Antibody Fv design against ribonuclease VapC

The target was ribonuclease VapC from the DPANN group.

Target sequence: MTLLLDTSVLIAIEKKEAHIKEKLNQIRKQHQTIPAISLITYTEMITGYKKREIKNQEKAIGFLNNFTFLPATKETATILANLKYTYDQKGNTPSLADLFIAAQAKEHHLTLITKDKDFERIDEIDKIILA

Starting Fv, with the heavy (H:) and light (L:) chains each numbered sequentially: VH: DVQLQESGPSLVKPSQTLSLTCSVTGDSIIYFSYSWIRKFPGNRLEYMGYVNASGKTAYNPSLKSRISITRDTSKNQYYLDLNSVTTEDTATYYCANRFGFYWGQGTLVTVSA VL: DIVLTQSPATLSVTPGNSVSLSCRASQSVGFDLHWYQQKSHESPRLLIKYYGILESGIPSRFSGSGSGTDFTLSINSVETEDFGMYFCQQGLSKIYTFGGGTKLEIK

All structures and binding outcomes here were predicted from modeled complexes, not measured.

In the H:S33→Y + H:F101→L + L:Y50→F variant, predicted binding was far weaker than in the parent sequence, the best design at that point. H:S33 had hydrogen-bonded to D126 through both backbone and side chain (residues without a prefix are the target's). H:F101 had rested against H109, and L:Y50 against T78, I79 and N82. The variant could not be placed reliably, so its contacts were unknown. Tyrosine may have been too large for the serine's site, but the three mutations could not be separated.

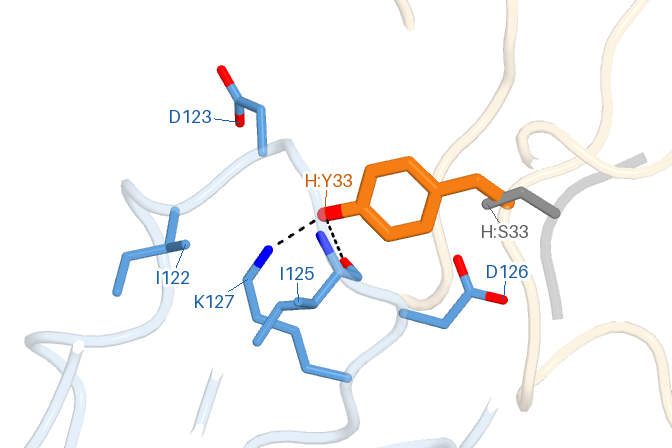
H:S33→Y near target D123, I125 and D126, with the old side chain gray, the new one orange and target residues blue. Each close-up shows one of several predicted models, with close polar atoms joined by dashes; some don't hold up in repeat predictions, and the text doesn't count them.

H:Y50→R + L:F31→K + L:D32→E was predicted to leave the binder holding the target much less tightly. H:Y50 had only grazed D123, and L:F31 had grazed A81 and N82, whereas L:D32 had hydrogen-bonded to N82. No dependable complex emerged. Glutamate keeps the charge of aspartate but reaches farther, which may have spoiled that bond, though the two new positive charges could also have been responsible.

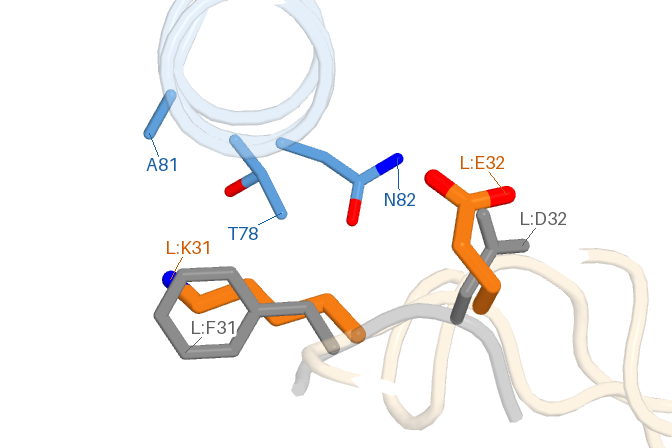
L:F31→K and L:D32→E, overlaid on the parent pose, near target T78, A81 and N82.

The computed effect of H:F32→N + H:S33→K + L:K94→N on binding was strongly negative. H:F32 had lain against T2, and L:K94 had been at the fringe of D123. The model found no convincing binding mode. Lysine might seem a natural partner for D126, but a long, flexible side chain may be a poor substitute for a short hydroxyl already in position.

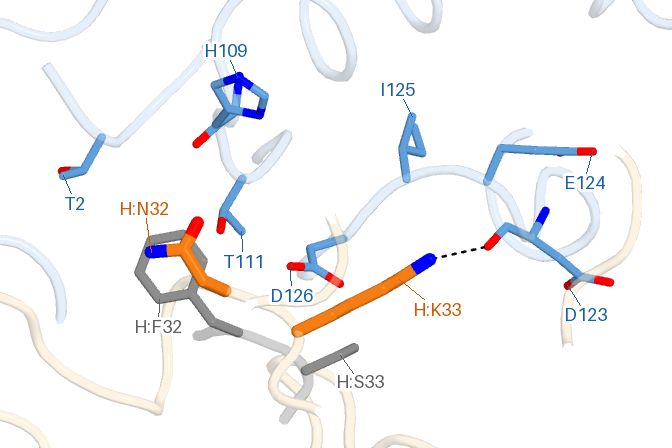
H:F32→N and H:S33→K near target T2, D123 and D126.

Benchmarked against the parent sequence, H:D27→S + H:Y31→F + H:F32→Y ranked about equally for predicted binding and was not kept. Serine at H:27 gave up the hydrogen bond to target H31. Phenylalanine at H:31 lost the hydrogen bond to Q30 but stayed against I27, H31 and I128 and kept the backbone bond to T111. H:Y32 added contact with D126. Either the lost bonds were worth little, or the new contact offset them.

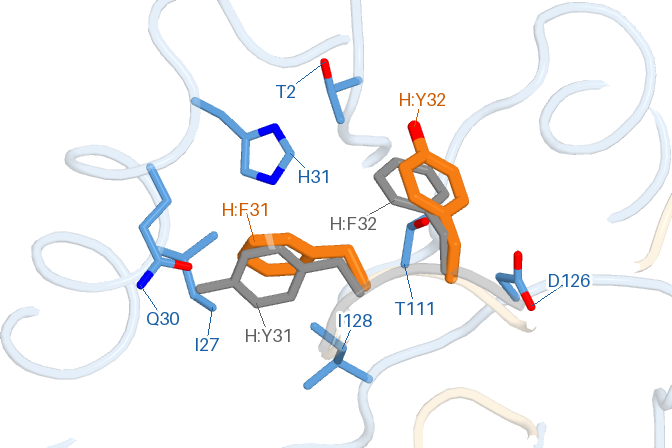
H:Y31→F and H:F32→Y among target T2, I27, Q30, H31, T111, D126 and I128.

Carrying L:F31→M + L:Y50→V + L:Y96→W, the Fv was predicted to be a much weaker binder than the parent sequence, and its position on the target was uncertain. L:F31 and L:Y96 had made only marginal contacts, the latter with K106. L:Y50 was the most engaged of the three, and valine probably could not cover the helical surface at T78, I79 and N82 as the ring had.

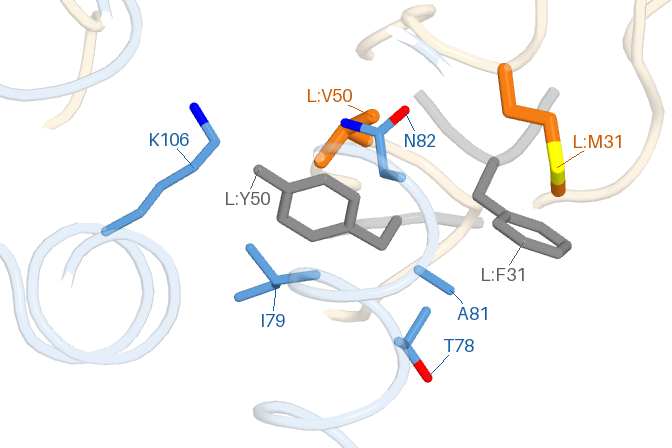
L:Y50→V and L:F31→M near target T78, I79, N82 and K106.

H:S33→G + H:F99→L + L:D32→Q amounted to a large downgrade in predicted binding, with no trustworthy pose to inspect. Glycine removed the hydroxyl that had bonded to D126, leucine replaced the ring lying on E124 and I125, and glutamine lengthened and neutralized the partner of N82. Any of these could have contributed.

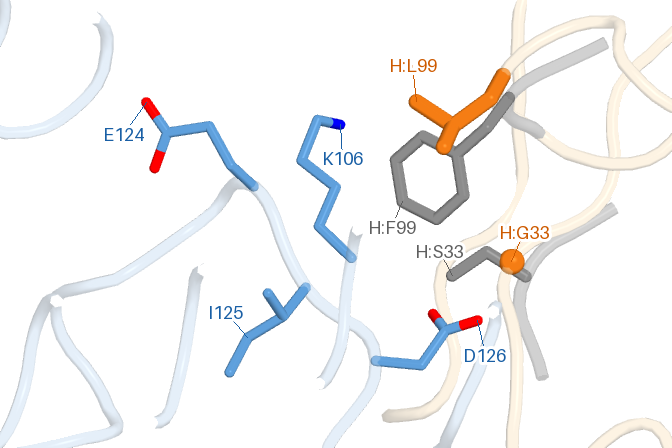
H:F99→L and H:S33→G, overlaid on the parent pose, near target E124, I125 and D126.

In the H:Y31→F + H:Y50→H + L:I53→T variant, the modeled association was about as strong as in the parent sequence, which was retained. H:F31 lay against T2, L3, I27 and I128, again keeping the backbone bond to T111 without the bond to Q30. H:H50 made no persistent contact, and the smaller L:T53 kept E75 but lost T78. Elsewhere, H:D27 gained a hydrogen bond to T2 and H:F32 reached D126, while L:Y50 left I79 and L:D32 came near the like-charged E124. Gains and losses apparently balanced.

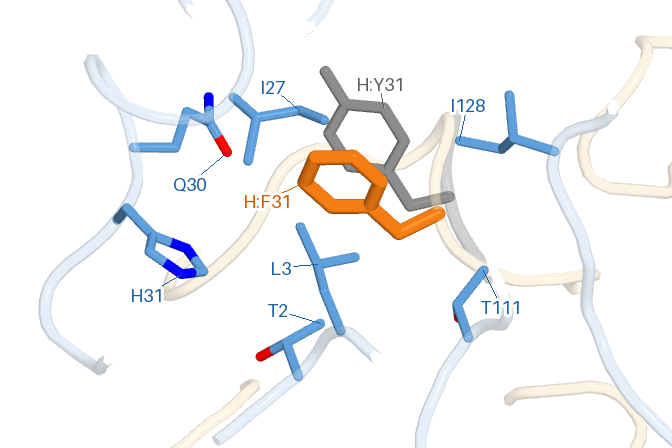
H:Y31→F among target T2, L3, I27, T111 and I128.

H:A53→P + H:F101→V + L:I53→F was predicted to make the binder grip the target more tightly, and this variant became the parent sequence. Alanine at H:53 had only brushed K127, whereas proline sat against D126 and may have stiffened CDR-H2. H:V101 preserved the contact with H109, so a ring was not required there. L:F53 extended isoleucine's contacts with E75 and T78 to K74, plausibly because a broad ring can lie across the nonpolar parts of those helical side chains. H:R98 also gained a salt bridge with D126, and L:F31 settled on T78. The gain could not be assigned to any one mutation.

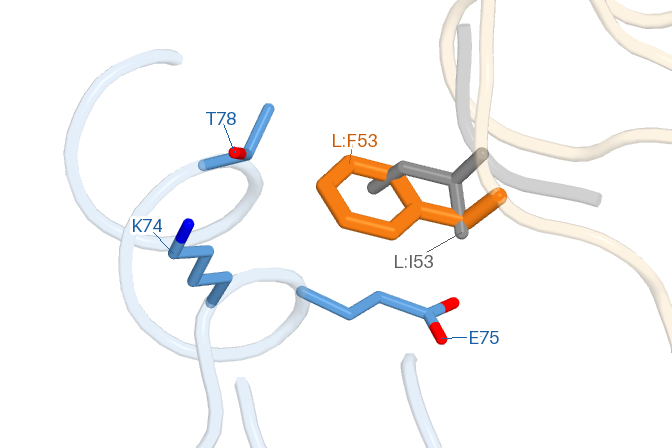
L:I53→F beside target K74, E75 and T78.

The predicted effect of H:S33→D + H:V101→L + L:F31→L on binding was sharply negative. The parent residues had engaged D126, H109 and T78, respectively, and the variant had no well-defined placement. Aspartate at H:33 would have faced another carboxylate in D126, making repulsion plausible. Tyrosine, lysine, glycine and aspartate at this position had all accompanied large losses, suggesting a need for serine's small hydrogen-bond donor, although none was tested alone.

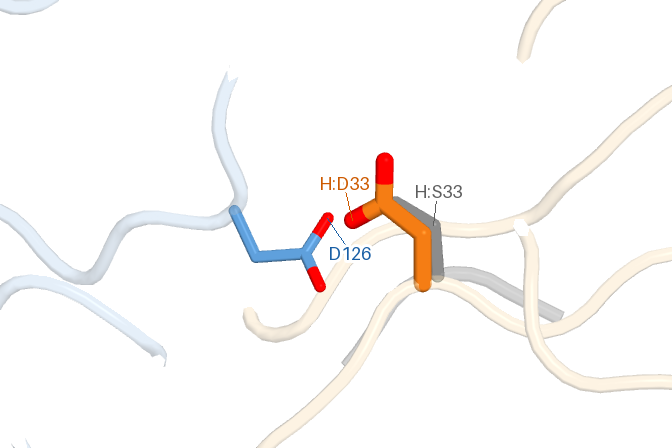
H:S33→D beside target D126.

Compared with the parent sequence, H:Y31→L + L:G30→L + L:E55→A ranked higher for predicted binding, and all three mutations were carried forward. H:L31 kept the backbone bond to T111 but lost tyrosine's contacts with I27, Q30, H31 and I128. L:A55 gave up a hydrogen bond to H109, and H:R98 lost its salt bridge with D126. In return, H:D27 rested against target H31, and leucine at L:30 reached N82 and Y85, where glycine had made no lasting contact. Covering the Y85 ring with a nonpolar side chain was a plausible source of the gain, but the contacts did not fully explain why it outweighed the losses.

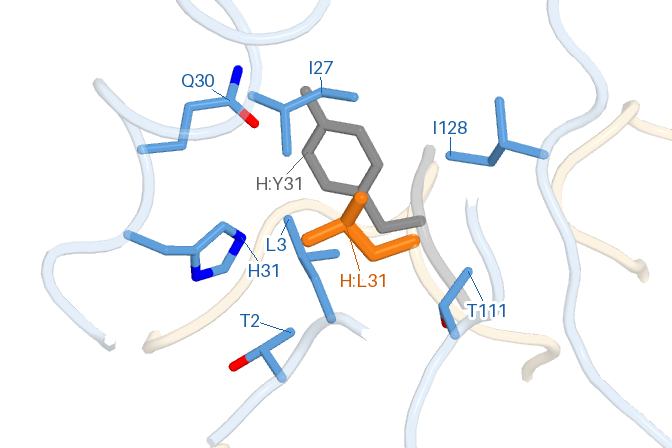
H:Y31→L near target I27, Q30, H31, T111 and I128.

With L:F31→A + L:L92→Y + L:I95→P, the Fv was predicted to bind much like the parent sequence, which stayed in place. L:A31 lost the contact with T78 but kept a backbone hydrogen bond to N82, which needs no ring. L:Y92 only skimmed T86, as leucine had, and L:95 remained out of regular contact. A new salt bridge from L:K94 to D123 may have compensated for H:F99 leaving D126 and L:Y51 leaving T78.

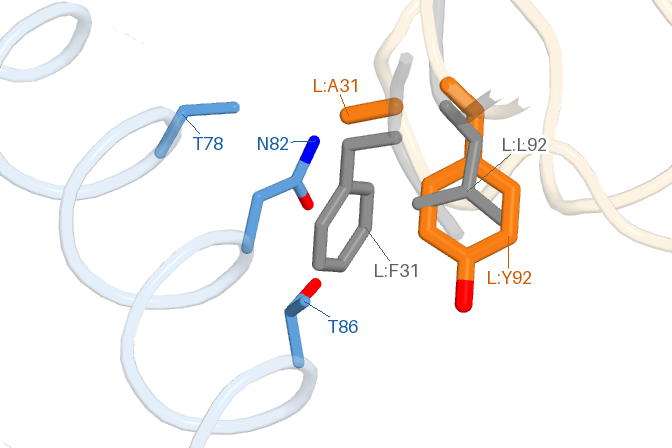
L:F31→A and L:L92→Y near target T78, N82 and T86.

H:F32→M + H:F99→Y + L:F31→L was a downgrade in computed binding. H:M32 lost T2 and only brushed T111 and D126. L:L31 kept T78 but lost the backbone bond to N82. H:Y99 lay against K106 and H109, away from the E124, I125 and D126 stretch that phenylalanine had covered, and H:R98 lost its salt bridge with D123. The added hydroxyl may have favored a different ring position, loosening the hold of CDR-H3 on this acidic loop.

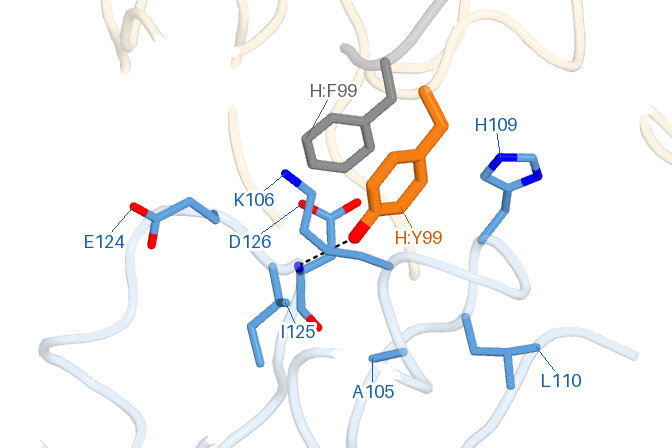
H:F99→Y among target K106, H109, E124, I125 and D126.

In the H:L31→K + H:P53→K + L:Y50→D variant, predicted binding was far weaker than in the parent sequence, and no arrangement of the complex was credible. H:L31 had supplied the backbone bond to T111, H:P53 had rested on D126, and L:Y50 on I79 and K106. The new charges might have paired with D126 and K106, but charged groups are costly to bury, and aspartate would be a poor cover for the nonpolar I79.

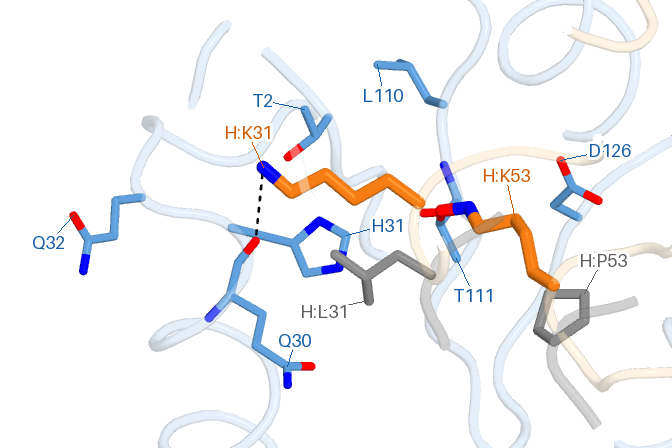
H:L31→K and H:P53→K near target Q30, H31, T111 and D126.

H:S28→G + H:R98→F + H:F99→Y was expected, from the model, to leave the binder attached much less tightly. H:G28 remained peripheral. H:F98 lay on E124, I125 and D126 but could not reproduce arginine's salt bridge and hydrogen bond to D123. H:Y99 again reached K106 and H109, this time also touching I125 and hydrogen-bonding to the backbones of L110 and D126. H:L31 lost its bond to T111, H:P53 shifted from D126 to I128, and L:Y51 left T78. The many new contacts apparently did not make up for the displaced polar anchors.

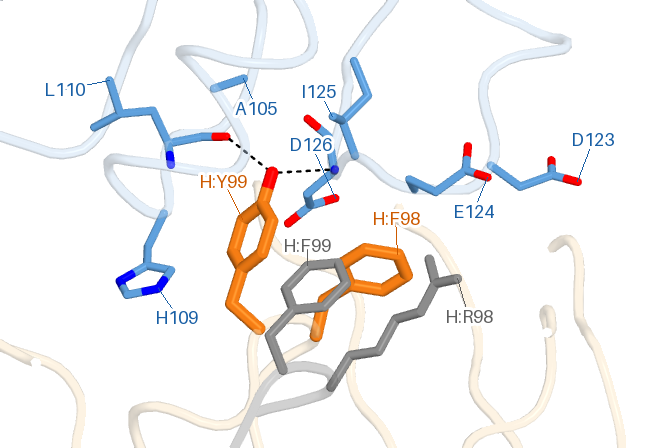
H:F99→Y and H:R98→F among target H109, L110, D123, E124, I125 and D126.

The best design overall combined H:Y31→L + H:A53→P + H:F101→V + L:G30→L + L:I53→F + L:E55→A. Its predicted binding was far better than that of the starting Fv, and its interface was modeled with confidence.

Final sequence: VH: DVQLQESGPSLVKPSQTLSLTCSVTGDSIILFSYSWIRKFPGNRLEYMGYVNPSGKTAYNPSLKSRISITRDTSKNQYYLDLNSVTTEDTATYYCANRFGVYWGQGTLVTVSA VL: DIVLTQSPATLSVTPGNSVSLSCRASQSVLFDLHWYQQKSHESPRLLIKYYGFLASGIPSRFSGSGSGTDFTLSINSVETEDFGMYFCQQGLSKIYTFGGGTKLEIK

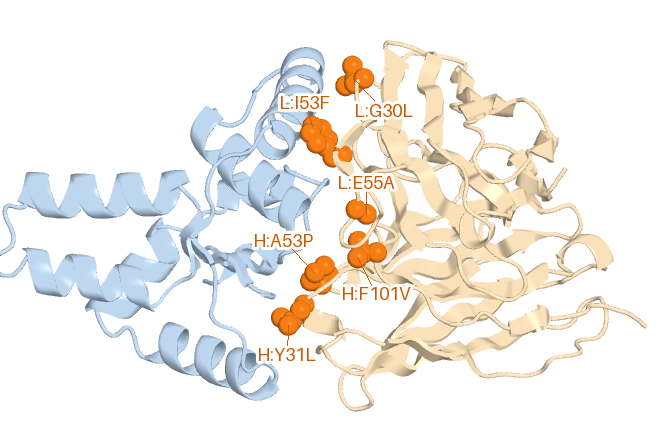
The final complex, with the target pale blue, the binder pale orange and side chains that differ from the start as orange spheres.

The predictions favored a heavy chain anchored on the acidic loop from D123 to D126, with serine at H:33 bonded to D126, arginine at H:98 paired with D123, and phenylalanine at H:99 across E124 to D126. Proline suited H:53, and valine sufficed at H:101 against H109. At H:31, tyrosine, phenylalanine and leucine could all support the backbone bond to T111, and an aromatic ring at H:32 maintained contact with T2.

On the light chain, the predictions favored nonpolar cover of the helix from K74 to Y85: leucine at L:30, tyrosine at L:50 and L:51, and phenylalanine at L:53, with L:K49 pairing with E75 and the L:31 backbone bonding to N82. They argued against replacing H:S33, H:R98, H:F99, L:D32 or L:Y50, and against adding charge at the contact surface merely because an opposite charge lay nearby. Every variant carried three mutations, so these preferences remained inferences from combinations.